Student: The binder covers an acidic surface with a few nonpolar side chains, spread over the helices and loops of a carrier domain-containing protein.

The target sequence is: MVTRQKLVVELIELICTTLHLEDDKDFKIIETTGLFTDIGIDSLDEADLAMAIEERFGISVRTDEIPKASETTVSNLVDLVMAKLATKTS

The starting design, an 89-residue minibinder, is: SDEEIKKYQKAVYEELKKVFEEYAKIFKERGLKDKRLQKILEALRLYVEALKELAEDPEVDEKSVKKFRRYKLRALDYKEMFEEELAKQ

Backbone model:
Amino acid sequence: MVTRQKLVVELIELICTTLHLEDDKDFKIIETTGLFTDIGIDSLDEADLAMAIEERFGISVRTDEIPKASETTVSNLVDLVMAKLATKTS
Amino acid sequence: SDEEIKKYQKAVYEELKKVFEEYAKIFKERGLKDKRLQKILEALRLYVEALKELAEDPEVDEKSVKKFRRYKLRALDYKEMFEEELAKQ
């Protein structure tokens, strides 16, 4: 059973490794970190994250399902993955 | 300098373009139909195109330099993934 807290940790780790963000010592990713405003992801980054999420969690994520609002945060992505996992384990 | 950065970025793009063209040729010539290899090759192609666009952009700032580095590393990841997956064929 995946708790939200555990998923936050796993997803932050996945974002960092997928996008090669480990080298940026001045930048810490937390739940409130903006995907677009802080990390600065673009459409290629979104596609990579979707694929990494699908591979890690065994769920289907299309890039058009990732929230596109400029204020979108890591928390919003966690909520998407939680929702997908809930429908997977019925 | 900015000039040295753009020269480096162009060289990286051109080298990775060669890698993609070689791997695309291997995929085609061996008649491979593996969907995972196909996805890896397509991802490599997209990152090579993104690197081209970044290298051709005259703008040089910290954000664009970091983005080029990330995309270079992702392209290298897909290059390695293709090689590993191809070895299983």

How do they meet?

Tutor: Binder helix 2 lies against target Leu44, while helix 3 faces target His20, Asp42, Asp45 and Asp48. All structures and outcomes here come from comparing computed models, not from measurements. Each variant is built on the best design so far, the parent sequence.

Student: Would the binder's leucine 73 to lysine variant bind the target better or worse than the parent sequence?

Tutor: Worse, by prediction, so leucine stays. On helix 3, it rests against target His20, and with lysine the binder has no reliable placement. A nonpolar neighbour may suit that ring better than a flexible, charged one.

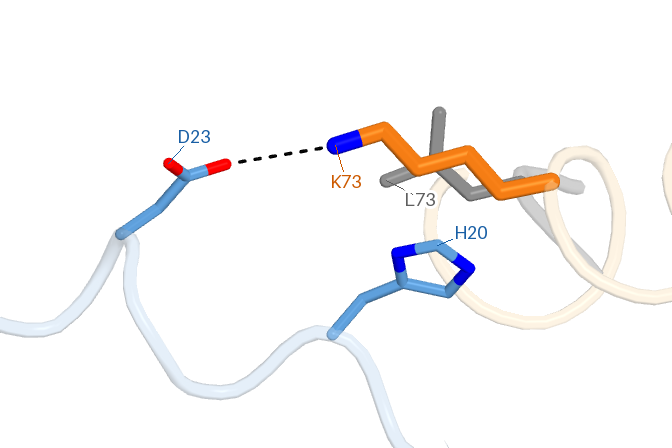
Leucine 73 to lysine near target His20 and Asp23, with the old side chain gray, the new one orange and target residues blue. Throughout, dashed lines are the polar contacts of just the one model drawn; the discussion ignores those that don't recur across predictions.

Student: Does changing binder arginine 74 to histidine and aspartate 77 to glutamate weaken the interaction?

Tutor: Yes, it is predicted to weaken, and neither swap is kept. On helix 3, Arg74 pairs with target Asp48 and hydrogen-bonds to the target's Thr18 backbone, while Asp77 bonds to target His20. The variant's docking is uncertain. Both swaps alter reach, but their effects cannot be separated.

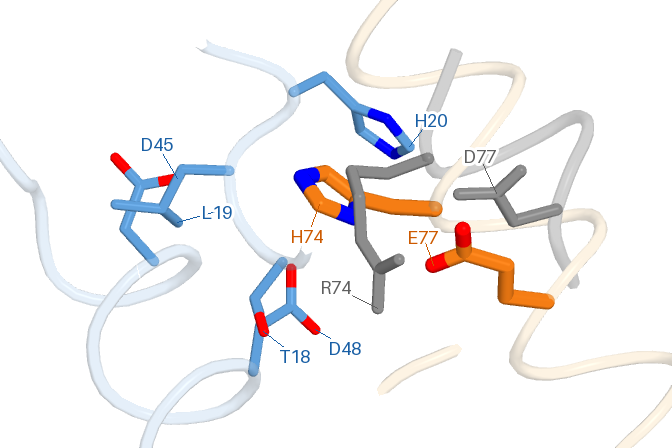
Arginine 74 to histidine and aspartate 77 to glutamate, near target Thr18, His20 and Asp48.

Student: Is the interaction likely to be reinforced by binder lysine 35 to glutamate with arginine 36 to leucine?

Tutor: Yes, the models favor it, and both helix 2 swaps enter the parent sequence. Position 35 has no lasting target contact either way, and position 36 gives up a salt bridge to target Glu55. Elsewhere, binder Arg70 settles against target Leu21. These contacts don't clearly explain the gain.

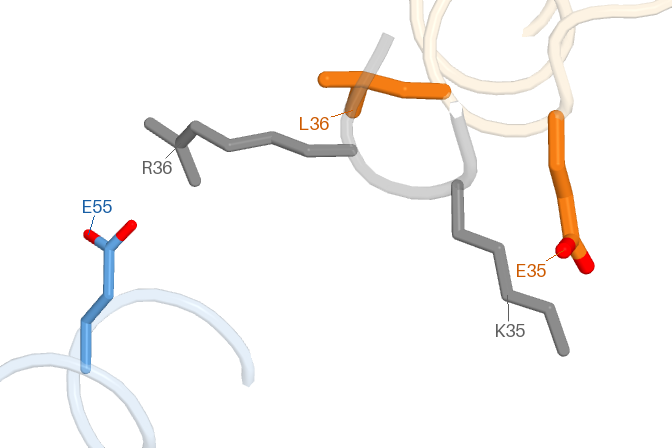
Lysine 35 to glutamate and arginine 36 to leucine, with target Glu55.

Student: Will the target be held less tightly after binder arginine 70 to phenylalanine and arginine 74 to asparagine?

Tutor: Yes, far less tightly in the prediction, so both arginines stay. They form salt bridges from helix 3 to target Asp45 and Asp48, respectively. The variant finds no dependable binding position, plausibly because it removes positive charge facing an acidic patch.

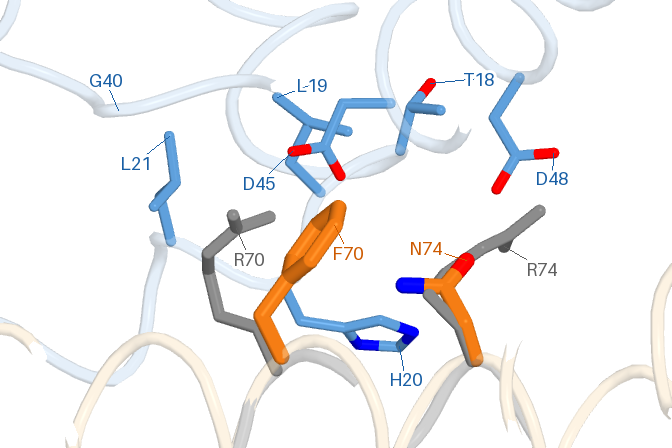
Arginine 70 to phenylalanine and arginine 74 to asparagine, overlaid on the earlier pose near target His20, Asp45 and Asp48.

Student: Would binder tyrosine 47 to histidine bind better or worse than the parent sequence?

Tutor: Better, as modelled, and the swap carries forward. Tyrosine on helix 2 touches target Leu44 and Asp48 and hydrogen-bonds to the latter. Histidine keeps the Leu44 contact and that bond, while binder Arg74 loses its contact with target His20. Perhaps the smaller ring fits more easily, though no added contact accounts for the improvement.

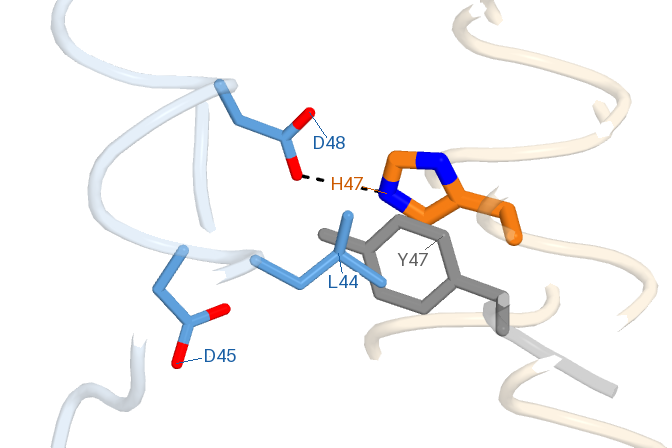
Tyrosine 47 to histidine beside target Leu44, Asp45 and Asp48.

Student: Does binder tyrosine 78 to asparagine weaken the interaction?

Tutor: Yes, predicted binding weakens greatly, so tyrosine remains. From helix 3, it hydrogen-bonds to target Asp48 and lies against both that residue and target Met51. Asparagine can form hydrogen bonds too, but makes no consistent contact here, probably because it is too short.

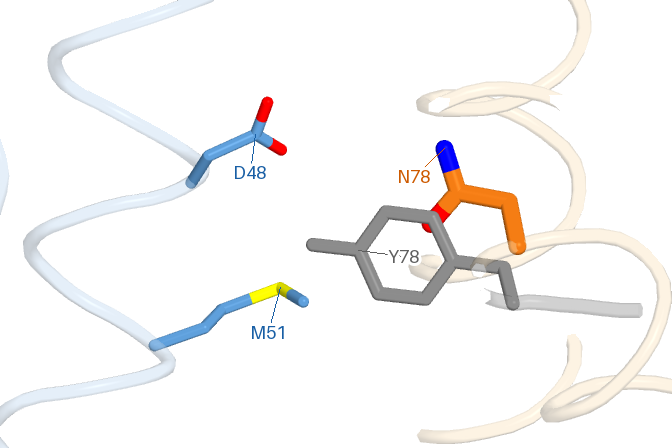
Tyrosine 78 to asparagine beside target Asp48 and Met51.

Student: Is binder methionine 81 to glutamate likely to reinforce binding?

Tutor: No, binding is expected to stay much as it is, and the swap is left out. Methionine on helix 3 only grazes target Glu55. Glutamate puts a like charge nearby, but water may screen the repulsion at this edge of the interface.

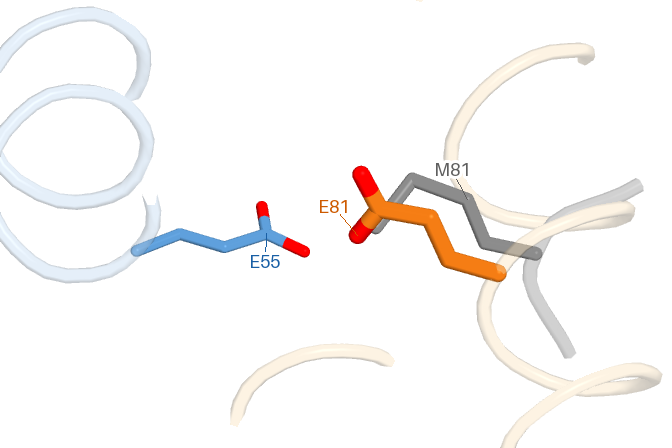
Methionine 81 to glutamate near target Glu55.

Student: Will the hold be looser after binder lysine 67 to arginine?

Tutor: No, it is predicted to be about equally tight, and the parent sequence stands. Lysine on helix 3 forms a salt bridge with target Asp42, whereas arginine has no regular partner. Simply keeping a positive charge near this acidic surface may be enough.

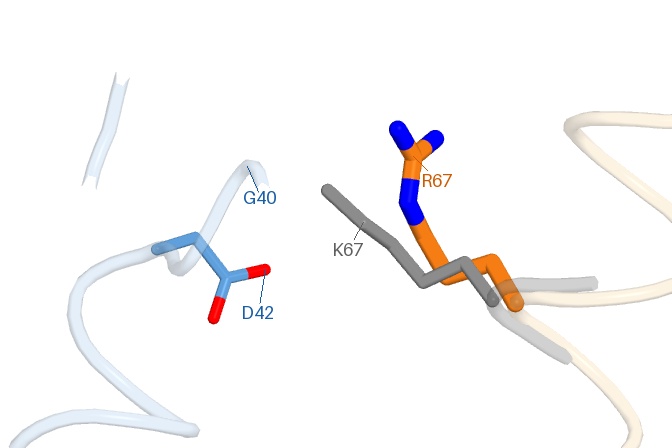
Lysine 67 to arginine near target Gly40 and Asp42.

Student: Would a variant with binder histidine 47 to aspartate and arginine 69 to lysine bind better or worse?

Tutor: Far worse, by prediction, so both are dropped. His47 contacts target Leu44 and Asp48, and Arg69 on helix 3 pairs with target Asp23. The variant cannot be placed with confidence. Aspartate may repel target Asp48, although the shorter lysine could contribute too.

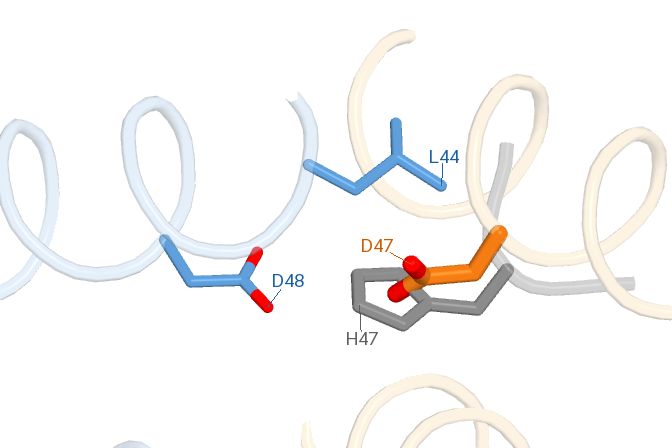
Histidine 47 to aspartate beside target Leu44 and Asp48.

Student: Does binder lysine 67 to tyrosine weaken the interaction?

Tutor: Yes, the modelled interaction weakens, and lysine stays. Tyrosine trades the salt bridge to target Asp42 for a hydrogen bond to the backbone of target Gly40. Since arginine is tolerated here, positive charge seems to matter more than any particular bond.

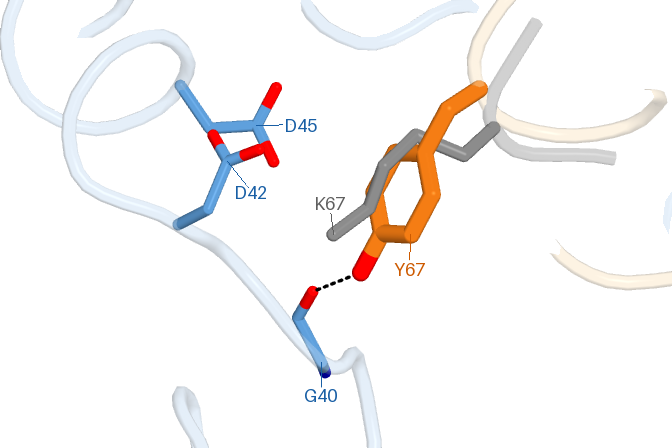
Lysine 67 to tyrosine near target Gly40, Asp42 and Asp45.

Student: Is binding likely to be strengthened by binder aspartate 77 to glycine?

Tutor: No, it is predicted to be badly undermined, so aspartate is retained. The hydrogen bond to target His20 disappears and nothing replaces it. Glycine also favors a flexible backbone, which may loosen helix 3.

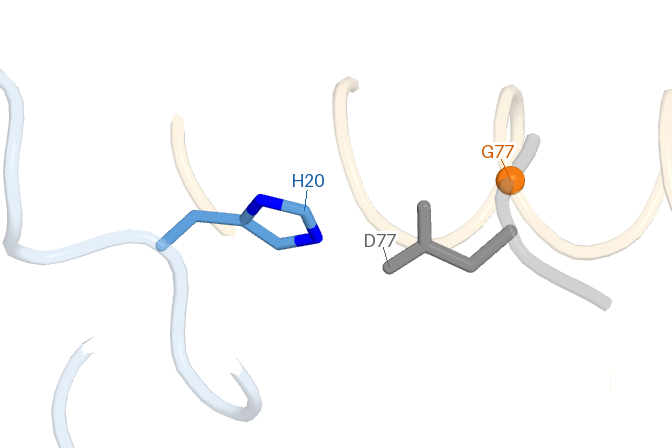
Aspartate 77 to glycine beside target His20.

Student: Will the target be bound less tightly after binder alanine 50 to proline?

Tutor: Yes, much less tightly in the models, and the swap is discarded. Alanine only brushes target Leu44, yet with proline no trustworthy complex emerges. Proline lacks the backbone hydrogen that a helix uses for bonding, so it probably distorts helix 2.

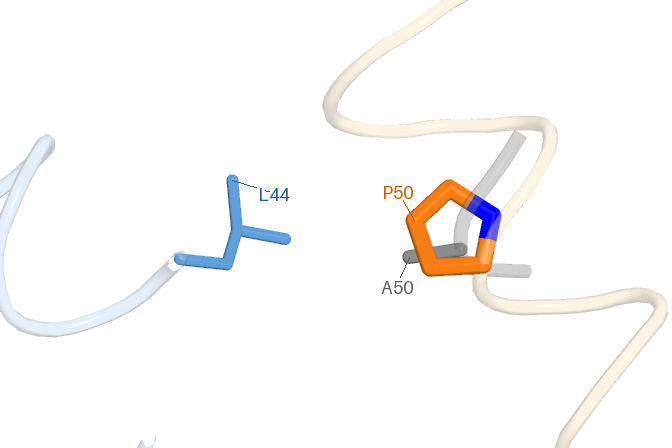
Alanine 50 to proline near target Leu44.

Student: Would binder lysine 39 to leucine with tyrosine 78 to lysine do better or worse than the parent sequence?

Tutor: Far worse in computed binding, so neither is kept. The swaps remove a salt bridge from helix 2 to target Glu54 and the ring that meets target Asp48 and Met51, leaving the binding position unresolved. The earlier asparagine variant suggests that losing Tyr78 could suffice, but the share of Lys39 is unknown.

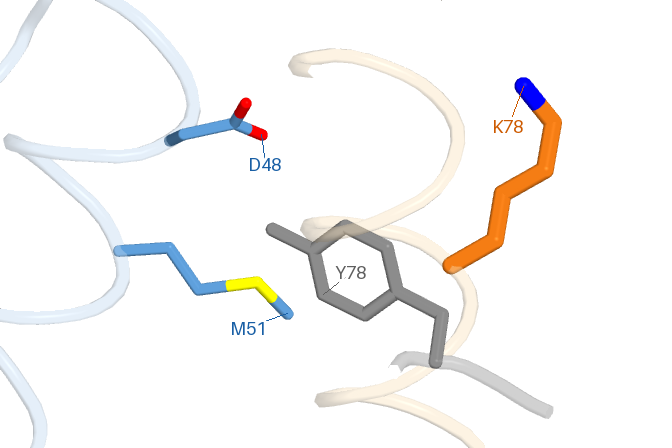
Tyrosine 78 to lysine, overlaid on the earlier pose beside target Asp48 and Met51.

Student: Does binder histidine 47 to glycine with arginine 74 to leucine weaken the interaction?

Tutor: Yes, the predicted loss is large, and the parent sequence is unchanged. Both original residues contact target Asp48, and His47 also leans on target Leu44. The variant has no convincing fit, perhaps because neither replacement offers the aspartate a polar side chain.

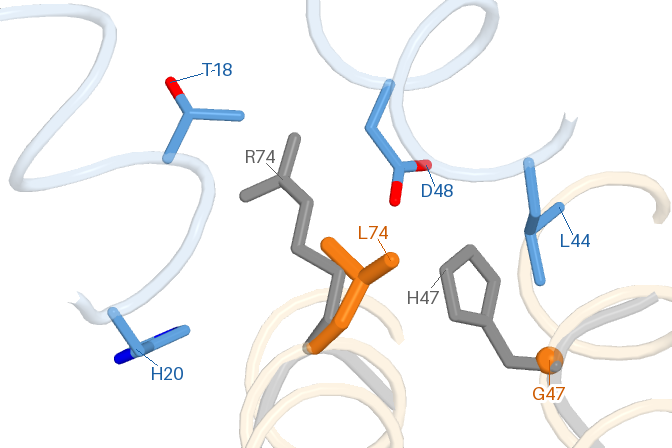
Histidine 47 to glycine and arginine 74 to leucine, overlaid on the earlier pose near target Thr18, His20, Leu44 and Asp48.

Student: Is the interaction likely to be reinforced by binder alanine 43 to leucine?

Tutor: Yes, it is expected to strengthen, and leucine joins the parent sequence. Alanine on helix 2 makes no sustained contact, whereas leucine reaches target Ala47 and Met51. That methionine also gains binder Leu36 as a neighbour and loses binder Tyr78. The benefit plausibly comes from covering this nonpolar patch more fully.

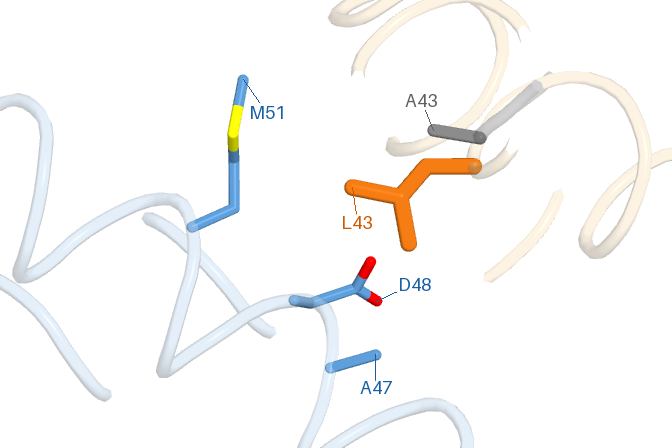
Alanine 43 to leucine beside target Ala47, Asp48 and Met51.

Student: Will binding be less tight after binder alanine 50 to glutamate?

Tutor: No, about equally tight by prediction, so alanine stays. Glutamate makes fuller contact with target Leu44, but binder Leu43 loses touch with target Ala47, and the changes may cancel. This tolerance supports the idea that proline's problem is the backbone.

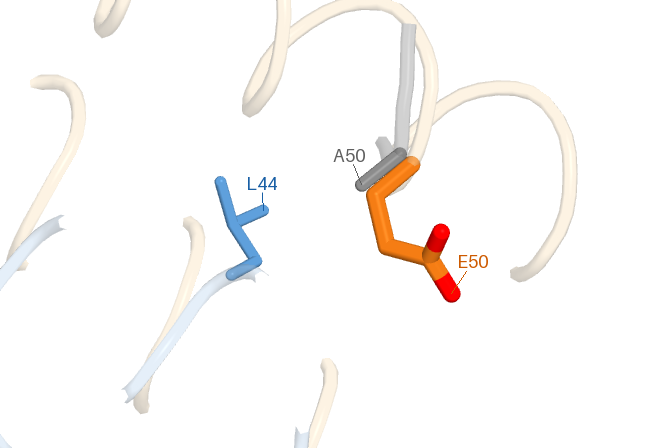
Alanine 50 to glutamate near target Leu44.

Student: Would binder histidine 47 to methionine with methionine 81 to histidine bind better or worse?

Tutor: Much worse, as modelled, and both are set aside. His47 hydrogen-bonds to target Asp48, while Met81 merely skims target Met51 and Glu55. The variant's placement is unreliable. Losing the hydrogen bond seems the likelier cause, since position 81 tolerates glutamate, but neither swap is seen alone.

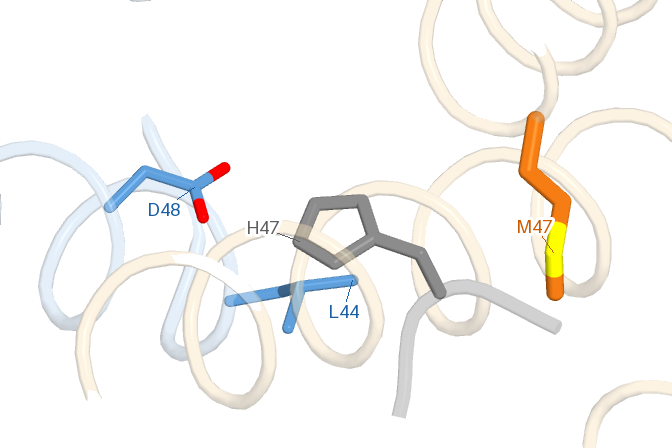
Histidine 47 to methionine, overlaid on the earlier pose beside target Leu44 and Asp48.

Student: Which design comes out best overall?

Tutor: The one combining lysine 35 to glutamate, arginine 36 to leucine, alanine 43 to leucine and tyrosine 47 to histidine. It is predicted to bind far better than the start, with a confidently modelled interface.

Its sequence is: SDEEIKKYQKAVYEELKKVFEEYAKIFKERGLKDELLQKILELLRLHVEALKELAEDPEVDEKSVKKFRRYKLRALDYKEMFEEELAKQ

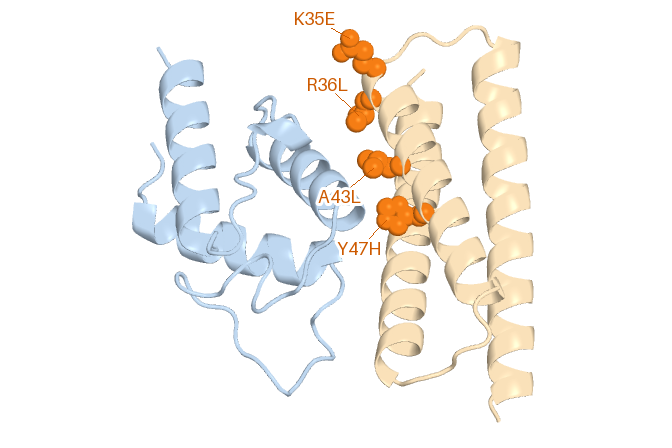
The final complex, with the target pale blue, the binder pale orange and side chains that differ from the start as orange spheres.

Student: What does this target want from a binder?

Tutor: The predictions favor polar partners around target Asp48: a hydrogen-bonding ring at binder position 47, preferably histidine, along with Arg74 and Tyr78. They also favor binder Leu73 and Asp77 beside target His20. Positive side chains meet the surrounding acids, with binder Lys39, Lys67, Arg69 and Arg70 pairing with target Glu54, Asp42, Asp23 and Asp45, respectively, though among these only position 67 is varied alone.

On helix 2, they favor nonpolar cover: binder Leu36, Ile40 and Leu43 gather around target Met51, and binder Leu46 rests on target Leu44. Binder positions 50 and 81 have some latitude, as each accepts glutamate.

The models argue against proline within helix 2, shortening binder Asp77 or Tyr78, putting lysine at position 73, and removing the positive charges and hydrogen-bond donors that face the target's aspartates.